A nanobody against a LytTR-type domain from Paenibacillus

How can a few antibody loops hold a surface that is greasy in one place and charged in the next? That was the problem posed by this site on an HTH LytTR-type domain-containing protein from Paenibacillus. Its strands presented aromatic rings beside an aspartate, and next to them ran a loop rich in glycine and lysine. Covering the rings meant also accommodating charges that are costly to take out of water.

The target sequence: MIGTLKYWVNALNASGHIYEVVDRNVVVNVKNVTYVDVITRHAFFCGSGTKPKKCTMSHYLCEEFVKKYPDIPNNMI

The starting nanobody: QVQLVESGGGLVQPGGSLRLSCAASGSISSIEPMGWYRQAPGEQRESVASMDDDGNAYYADSVKGRFTISRDNAKNTVALQMNSLKPEDTAVYYCHALVFSGRRPTNYWGQGTQVTVSS

This is the structural model for those sequences.
Amino acid sequence: MIGTLKYWVNALNASGHIYEVVDRNVVVNVKNVTYVDVITRHAFFCGSGTKPKKCTMSHYLCEEFVKKYPDIPNNMI
Amino acid sequence: QVQLVESGGGLVQPGGSLRLSCAASGSISSIEPMGWYRQAPGEQRESVASMDDDGNAYYADSVKGRFTISRDNAKNTVALQMNSLKPEDTAVYYCHALVFSGRRPTNYWGQGTQVTVSS
């Protein structure tokens, strides 16, 4: 399952998408990430309601994500 | 527009306690994390404690076991109970909220409240 997920992510990205694995069995479309909170390890997305959608990232992958995408707003000091 | 109003700072002896409070008001759809940062003179602002919308608390290692954050989502308030205070806790303490009032989140900061731990 996890090896299959990484395979599909690599295939989608080879076709010009920007997807990242951020936790076990969690993939995000980087274009939709509006903010990263490194304290709570949440990625936030545009939502259609009053409450934004979010997902939790692993500690290691959160740190790697903010280093790779520094133009996405975050609260790393 | 969102405003954060802080209270509860002051001067206290080592080993003492203080309670900080912060209320958010204005045009708010949601506040995801709400919490506290601090800054001592000549240093960078650092996270002290934060509470997400689900009630999970996150603490700096230097304050774990001494500080307790609490949050009232209905009132958009957060409080920080600071026990066993040390001179190293001396700083300006800022309330922080990440506020969603539309599609893009905005960071809001309070004015800061001074906490001084000294004999």

Residues are numbered sequentially along each chain, without an antibody numbering scheme. Every structure and effect described here came from comparing computer predictions, and none was measured.

At the start, the binder's Glu32, Asp53 and Asp54 paired with the target's Lys51 or Lys54, while its CDR3 lay over the target's Tyr35, Phe44 and Pro52. Each mutant was made from the best design so far, the incumbent, and compared with it.

The first mutant changed Asp52 to Phe in CDR2, where the aspartate had rested against the target's His42. Predicted binding weakened, and the complex could no longer be placed reliably. A small polar group may suit that histidine better than a bulky ring.

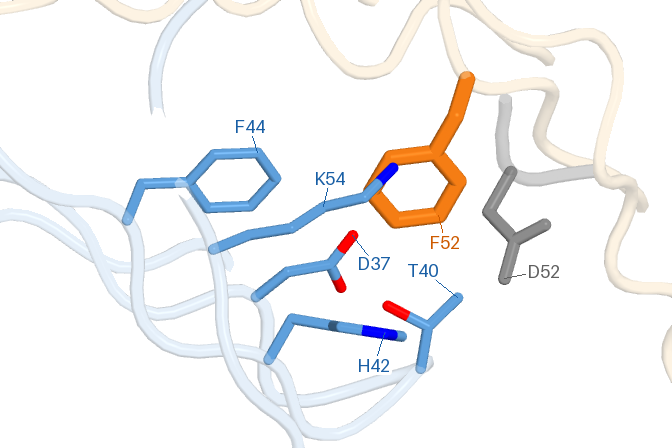
Asp52 to Phe near the target's His42 and Phe44, with the old side chain gray, the new one orange and target residues blue. The close-ups each come from a single predicted structure, whose polar contacts are dashed; the text counts only contacts that most of the models share.

Next came Asp52 to Arg together with Arg103 to Met, whose original side chains touched the target's His42 and Cys46, respectively. Computed binding went down, again without a trustworthy pose. Both replacements tried at position 52 were larger and lacked the negative charge, though here the methionine could also have been responsible.

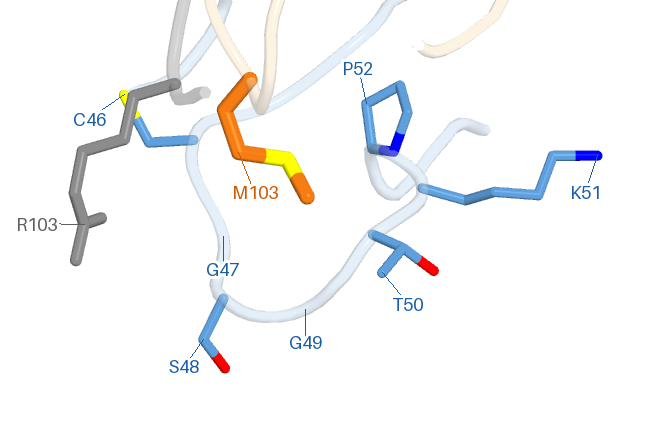
Arg103 to Met, with the target's loop from Cys46 to Pro52.

In CDR3, Asn107 lay against the target's Tyr35 and hydrogen-bonded to it. Changing Asn107 to His left the modelled interaction about as strong as before. The pose was uncertain, so whether histidine took over the bond could not be said. The starting design stayed in place.

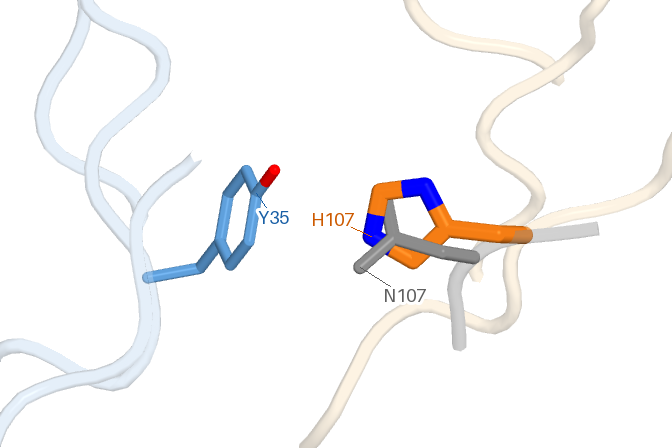
Asn107 to His beside the target's Tyr35.

Pro33 to Leu altered a CDR1 residue that only grazed the target's Asp37 and Thr40. This was predicted to diminish binding, and no dependable arrangement emerged. Leucine would plausibly have added hydrocarbon beside a carboxylate while offering it no partner.

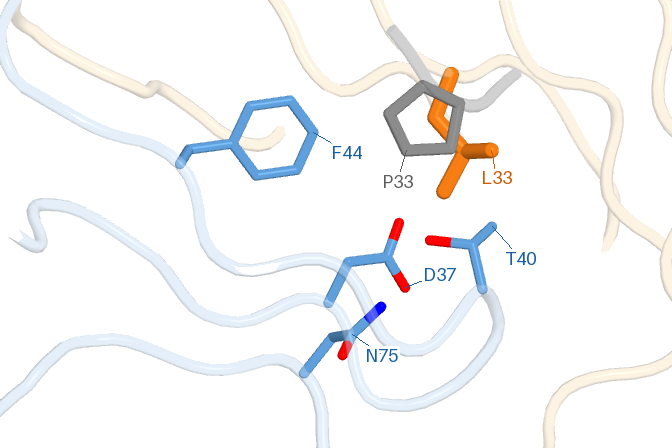
Pro33 to Leu, with the target's Asp37 and Thr40.

Another mutant combined Asp53 to Ser with Phe100 to Leu. The aspartate had formed a salt bridge with the target's Lys51, and the phenylalanine had sat on Phe44 and Pro52. The modelled interaction got weaker and its geometry was unresolved. Losing the charge pair was a reasonable explanation, but the two substitutions were not separated.

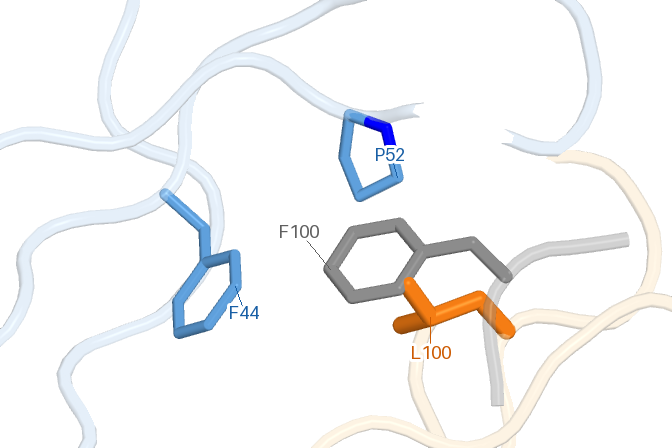
Phe100 to Leu near the target's Phe44 and Pro52.

Then Pro33 to Lys was paired with Ser101 to Tyr. The proline had been at the edge of the target's Asp37 and Thr40, and the serine had no lasting contact. Computed binding rose sharply, and this mutant became the incumbent.

Lys33 formed a salt bridge with the target's Asp37, whereas Tyr101 found no steady partner. Elsewhere, the binder's Asp53 reached Lys54 and its Phe100 reached Tyr35. Its Ser30 and Asn107 lost their hydrogen bonds, and its Tyr37 left the target's Ile77. The new charge pair was the likeliest source of the gain, and would explain why lysine fared differently from leucine, although an indirect effect of Tyr101 remained possible.

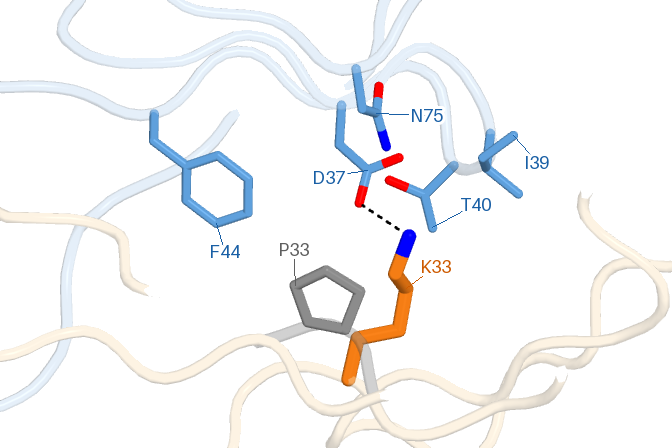
Pro33 to Lys, with the target's Asp37, Thr40 and Phe44.

In that design, Asn107 only brushed the target's Tyr35, and the next substitution was Asn107 to Phe. It was predicted to weaken binding. The new ring did settle against Tyr35, so added contact was not enough. Since histidine had been tolerated, this position may prefer a side chain capable of hydrogen bonding.

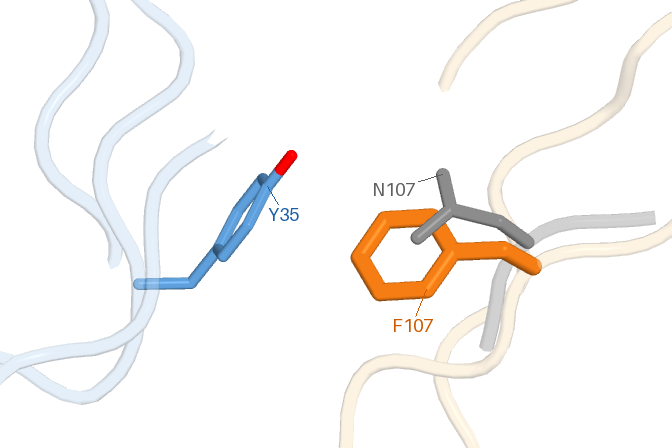
Asn107 to Phe next to the target's Tyr35.

Glu32 to Asn and Leu98 to Ile were tested together. The glutamate had lain along the target's Phe44 and paired with Lys54, while the leucine touched Tyr35. Computed binding fell steeply, leaving no credible pose. One change removed a charge and the other moved a branch closer to the backbone, and either could have been costly.

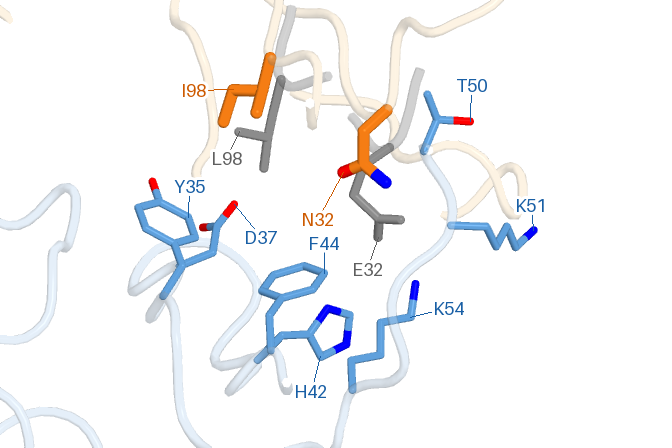
Glu32 to Asn and Leu98 to Ile, with the target's Tyr35, Phe44 and Lys54.

Phe100 to Tyr added a hydroxyl to a ring that contacted the target's Tyr35, Phe44 and Pro52. The modelled interaction got stronger, and the tyrosine was carried forward.

The ring now lay along the target's Thr50, Lys51 and Pro52, and the residue hydrogen-bonded to the backbone of Gly47. The binder's Glu32 gained contact with Pro52, and its Arg104 with Thr34 and Pro73, while its Asp54 lost the salt bridge to Lys54 and its Arg103 left Cys46. A loop with exposed backbone may accommodate a polar-tipped ring better than a wholly nonpolar one, but with so much shifting, the new bond could not take sole credit.

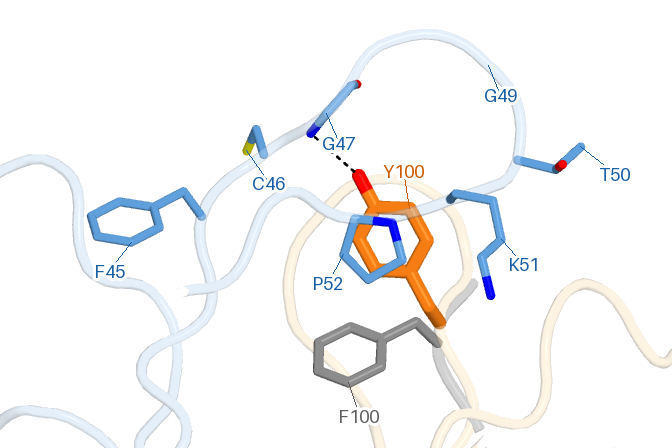
Phe100 to Tyr, with the target's Gly47, Thr50, Lys51 and Pro52.

Over in CDR2, Tyr58 covered the target's Ile39 and Thr40. Changing Tyr58 to Trp was predicted to diminish binding greatly, and the docking became unreliable. Aromatic character was evidently insufficient, and the tyrosine's size or hydroxyl may have mattered.

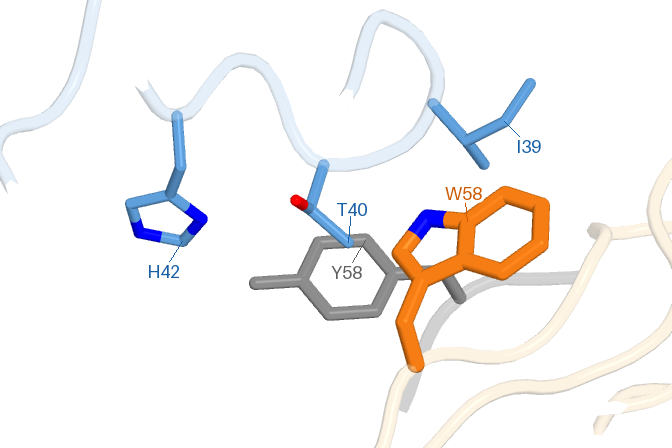
Tyr58 to Trp near the target's Ile39, Thr40 and His42.

Tyr58 to Leu followed, along with Ser50 to Lys, at a serine that had only skimmed the target's Ile39. Here computed binding dropped a long way, with no secure pose. Leucine may have covered Ile39 and Thr40 poorly, or lysine may have crowded a charge against the isoleucine.

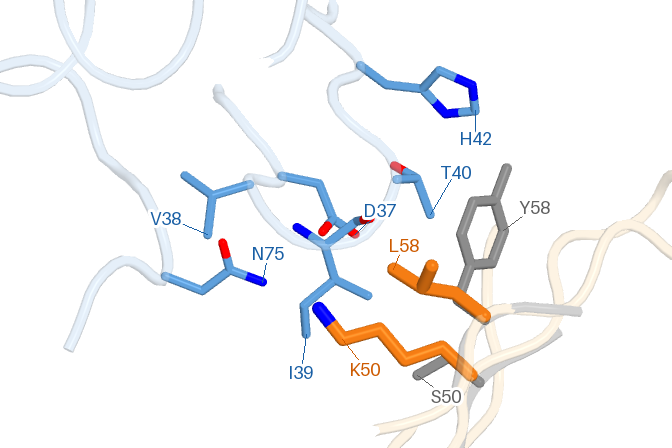
Tyr58 to Leu and Ser50 to Lys, laid onto the earlier design's pose, with the target's Ile39 and Thr40.

A further mutant joined Tyr58 to Val with Leu98 to Trp. Besides the tyrosine's contacts with Ile39 and Thr40, this involved the leucine's seat on the target's Tyr35 and Phe44. The modelled interaction became much weaker, and its geometry could not be trusted. Valine may have left a gap, and tryptophan may have overfilled the space by the target's rings.

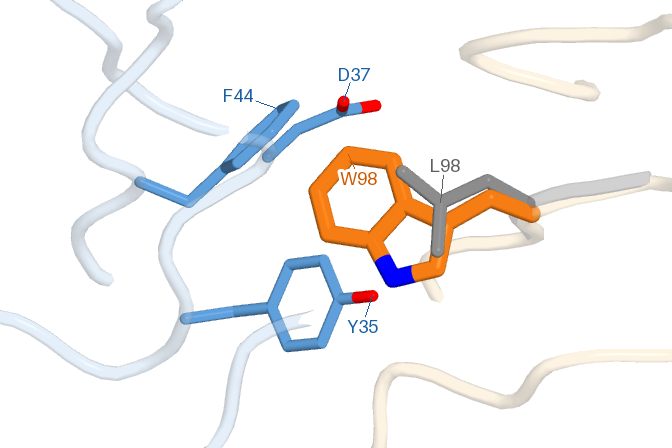
Leu98 to Trp, laid onto the earlier design's pose, with the target's Tyr35, Asp37 and Phe44.

Lys33 to Met was then combined with Tyr100 to Phe. The lysine had paired with the target's Asp37, and the tyrosine had bonded to Gly47 and lain along the loop. A large loss of binding was predicted, with no well-defined complex. Methionine has a similar reach to lysine but no charge. Because the earlier gap between Phe100 and Tyr100 had been smaller, the lost salt bridge probably contributed, though this mutant did not isolate it.

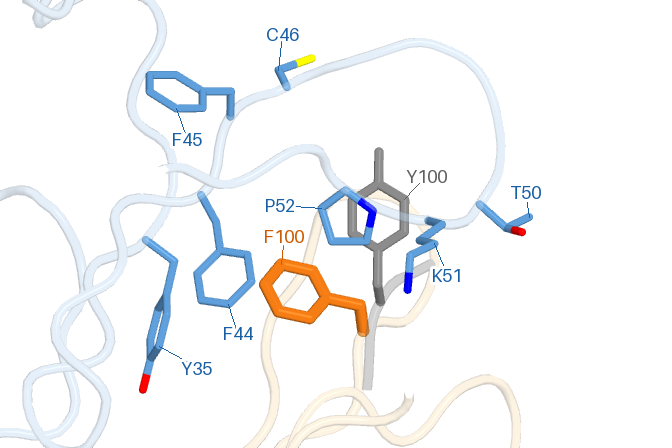
Tyr100 to Phe, with the target's Phe44, Thr50, Lys51 and Pro52.

Ser50 to Ala came with Leu98 to Ile, changing a faint contact with the target's Ile39 and a closer one with Tyr35 and Phe44. Computed binding went down heavily. Ala50 still only skimmed Ile39, but Ile98 now touched Asp37 in place of the aromatic rings. The binder's Lys33 also picked up Thr40, and its Gln44 picked up Ile77. The lost aromatic packing seemed the likelier cause, consistent with the other mutants at position 98, although each carried a second substitution.

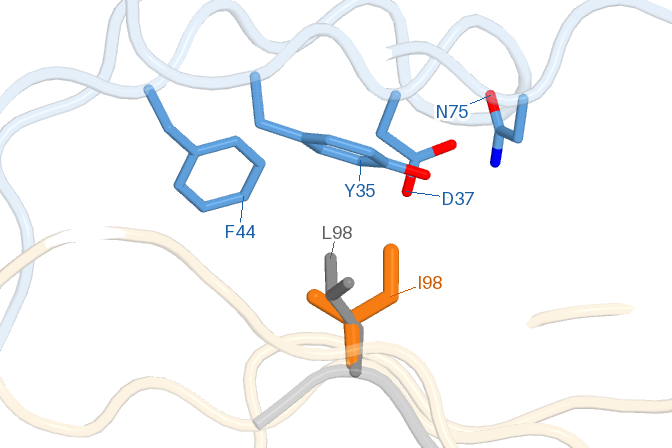
Leu98 to Ile, with the target's Tyr35, Asp37 and Phe44.

Back in CDR1, Ser29 to Gly removed a side chain that had scarcely met the target's Thr50. This was predicted to boost binding, and the mutant took over as incumbent. Gly29 made no persistent contact, so the contacts did not explain the gain. Extra backbone freedom might have helped the loop settle.

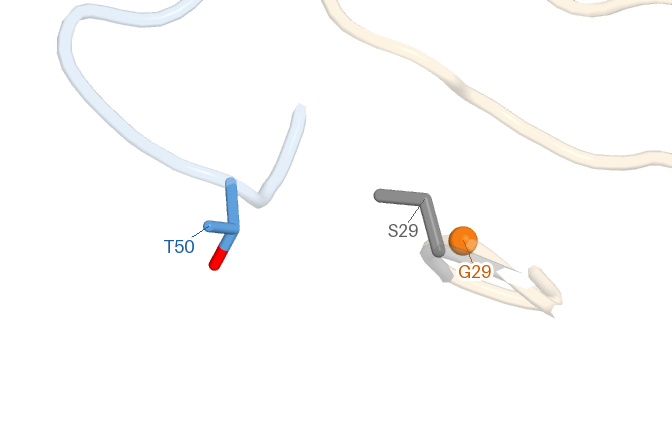
Ser29 to Gly near the target's Thr50.

Tyr100 to Arg replaced the residue that bonded to the target's Gly47 and lay along Thr50, Lys51 and Pro52. The modelled interaction got far weaker. Arginine bonded instead to the backbone of the target's Lys53, and the binder's Arg103 gained contacts with Thr34 and Cys46. However, the binder's Glu32 left Pro52, and its Asp53 lost the salt bridge to Lys51. A positive charge beside this lysine-rich loop probably disturbed the neighboring interactions.

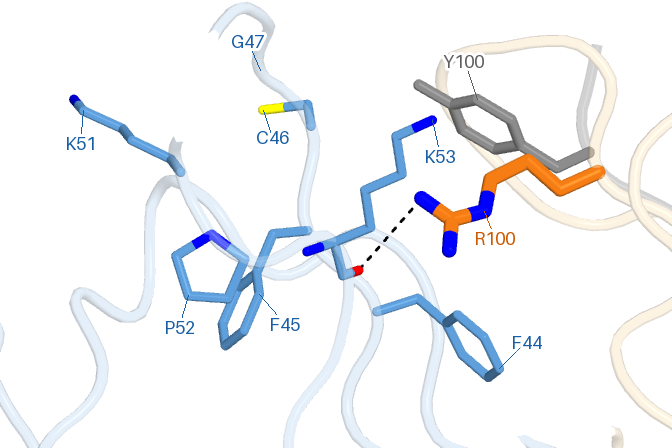
Tyr100 to Arg, with the target's Gly47, Lys51, Pro52 and Lys53.

Tyr100 to Ala took the ring away from those same loop contacts. Computed binding was essentially unchanged, and the incumbent was kept. Alanine touched only the target's Pro52, while the binder's Asp54 recovered its salt bridge with Lys54, perhaps in compensation. The ring and its hydrogen bond were thus dispensable in the model, which suggested that arginine's problem had been what it introduced.

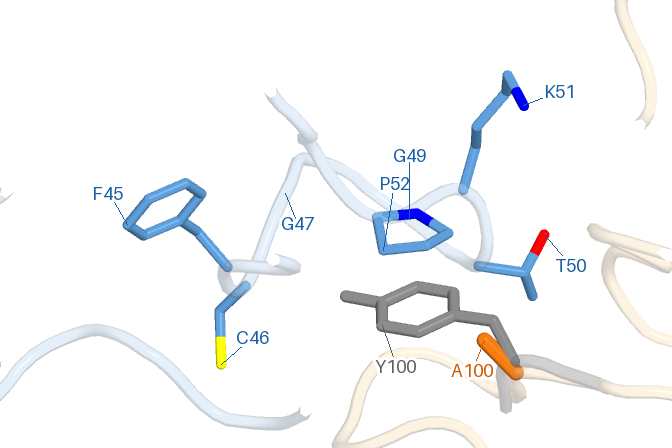
Tyr100 to Ala, with the target's Gly47, Thr50, Lys51 and Pro52.

The best design overall carried Ser29 to Gly, Pro33 to Lys, Phe100 to Tyr and Ser101 to Tyr. It was predicted to bind far more strongly than the starting nanobody, with a confidently modelled interface.

Its sequence: QVQLVESGGGLVQPGGSLRLSCAASGSIGSIEKMGWYRQAPGEQRESVASMDDDGNAYYADSVKGRFTISRDNAKNTVALQMNSLKPEDTAVYYCHALVYYGRRPTNYWGQGTQVTVSS

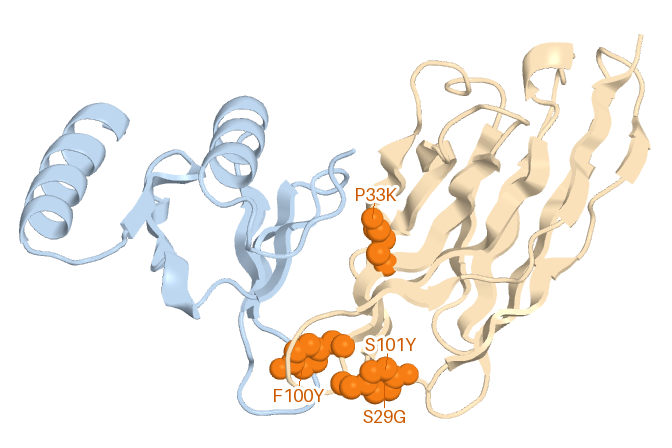
The final complex, with the target pale blue, the binder pale orange and side chains that differ from the start as orange spheres.

So what did this target want? The predictions favored matched charges around a closely fitted nonpolar center. On the binder, that meant lysine at position 33 facing the target's Asp37, and acids at 32 and 53 facing Lys51 and Lys54. It meant Leu98 on the target's Tyr35 and Phe44, supported by Pro105, along with Tyr58 over Ile39 and Thr40 and the small Asp52 by His42. Several of these preferences rested on paired substitutions and remained inferences.

The edges allowed more choice, with tyrosine or alanine at binder position 100, a polar residue at 107 and glycine favored at 29. The predictions argued against positive charge at 100, bulk at 52, a nonpolar residue at 33 or 107, and any of the tested replacements for Tyr58 or Leu98.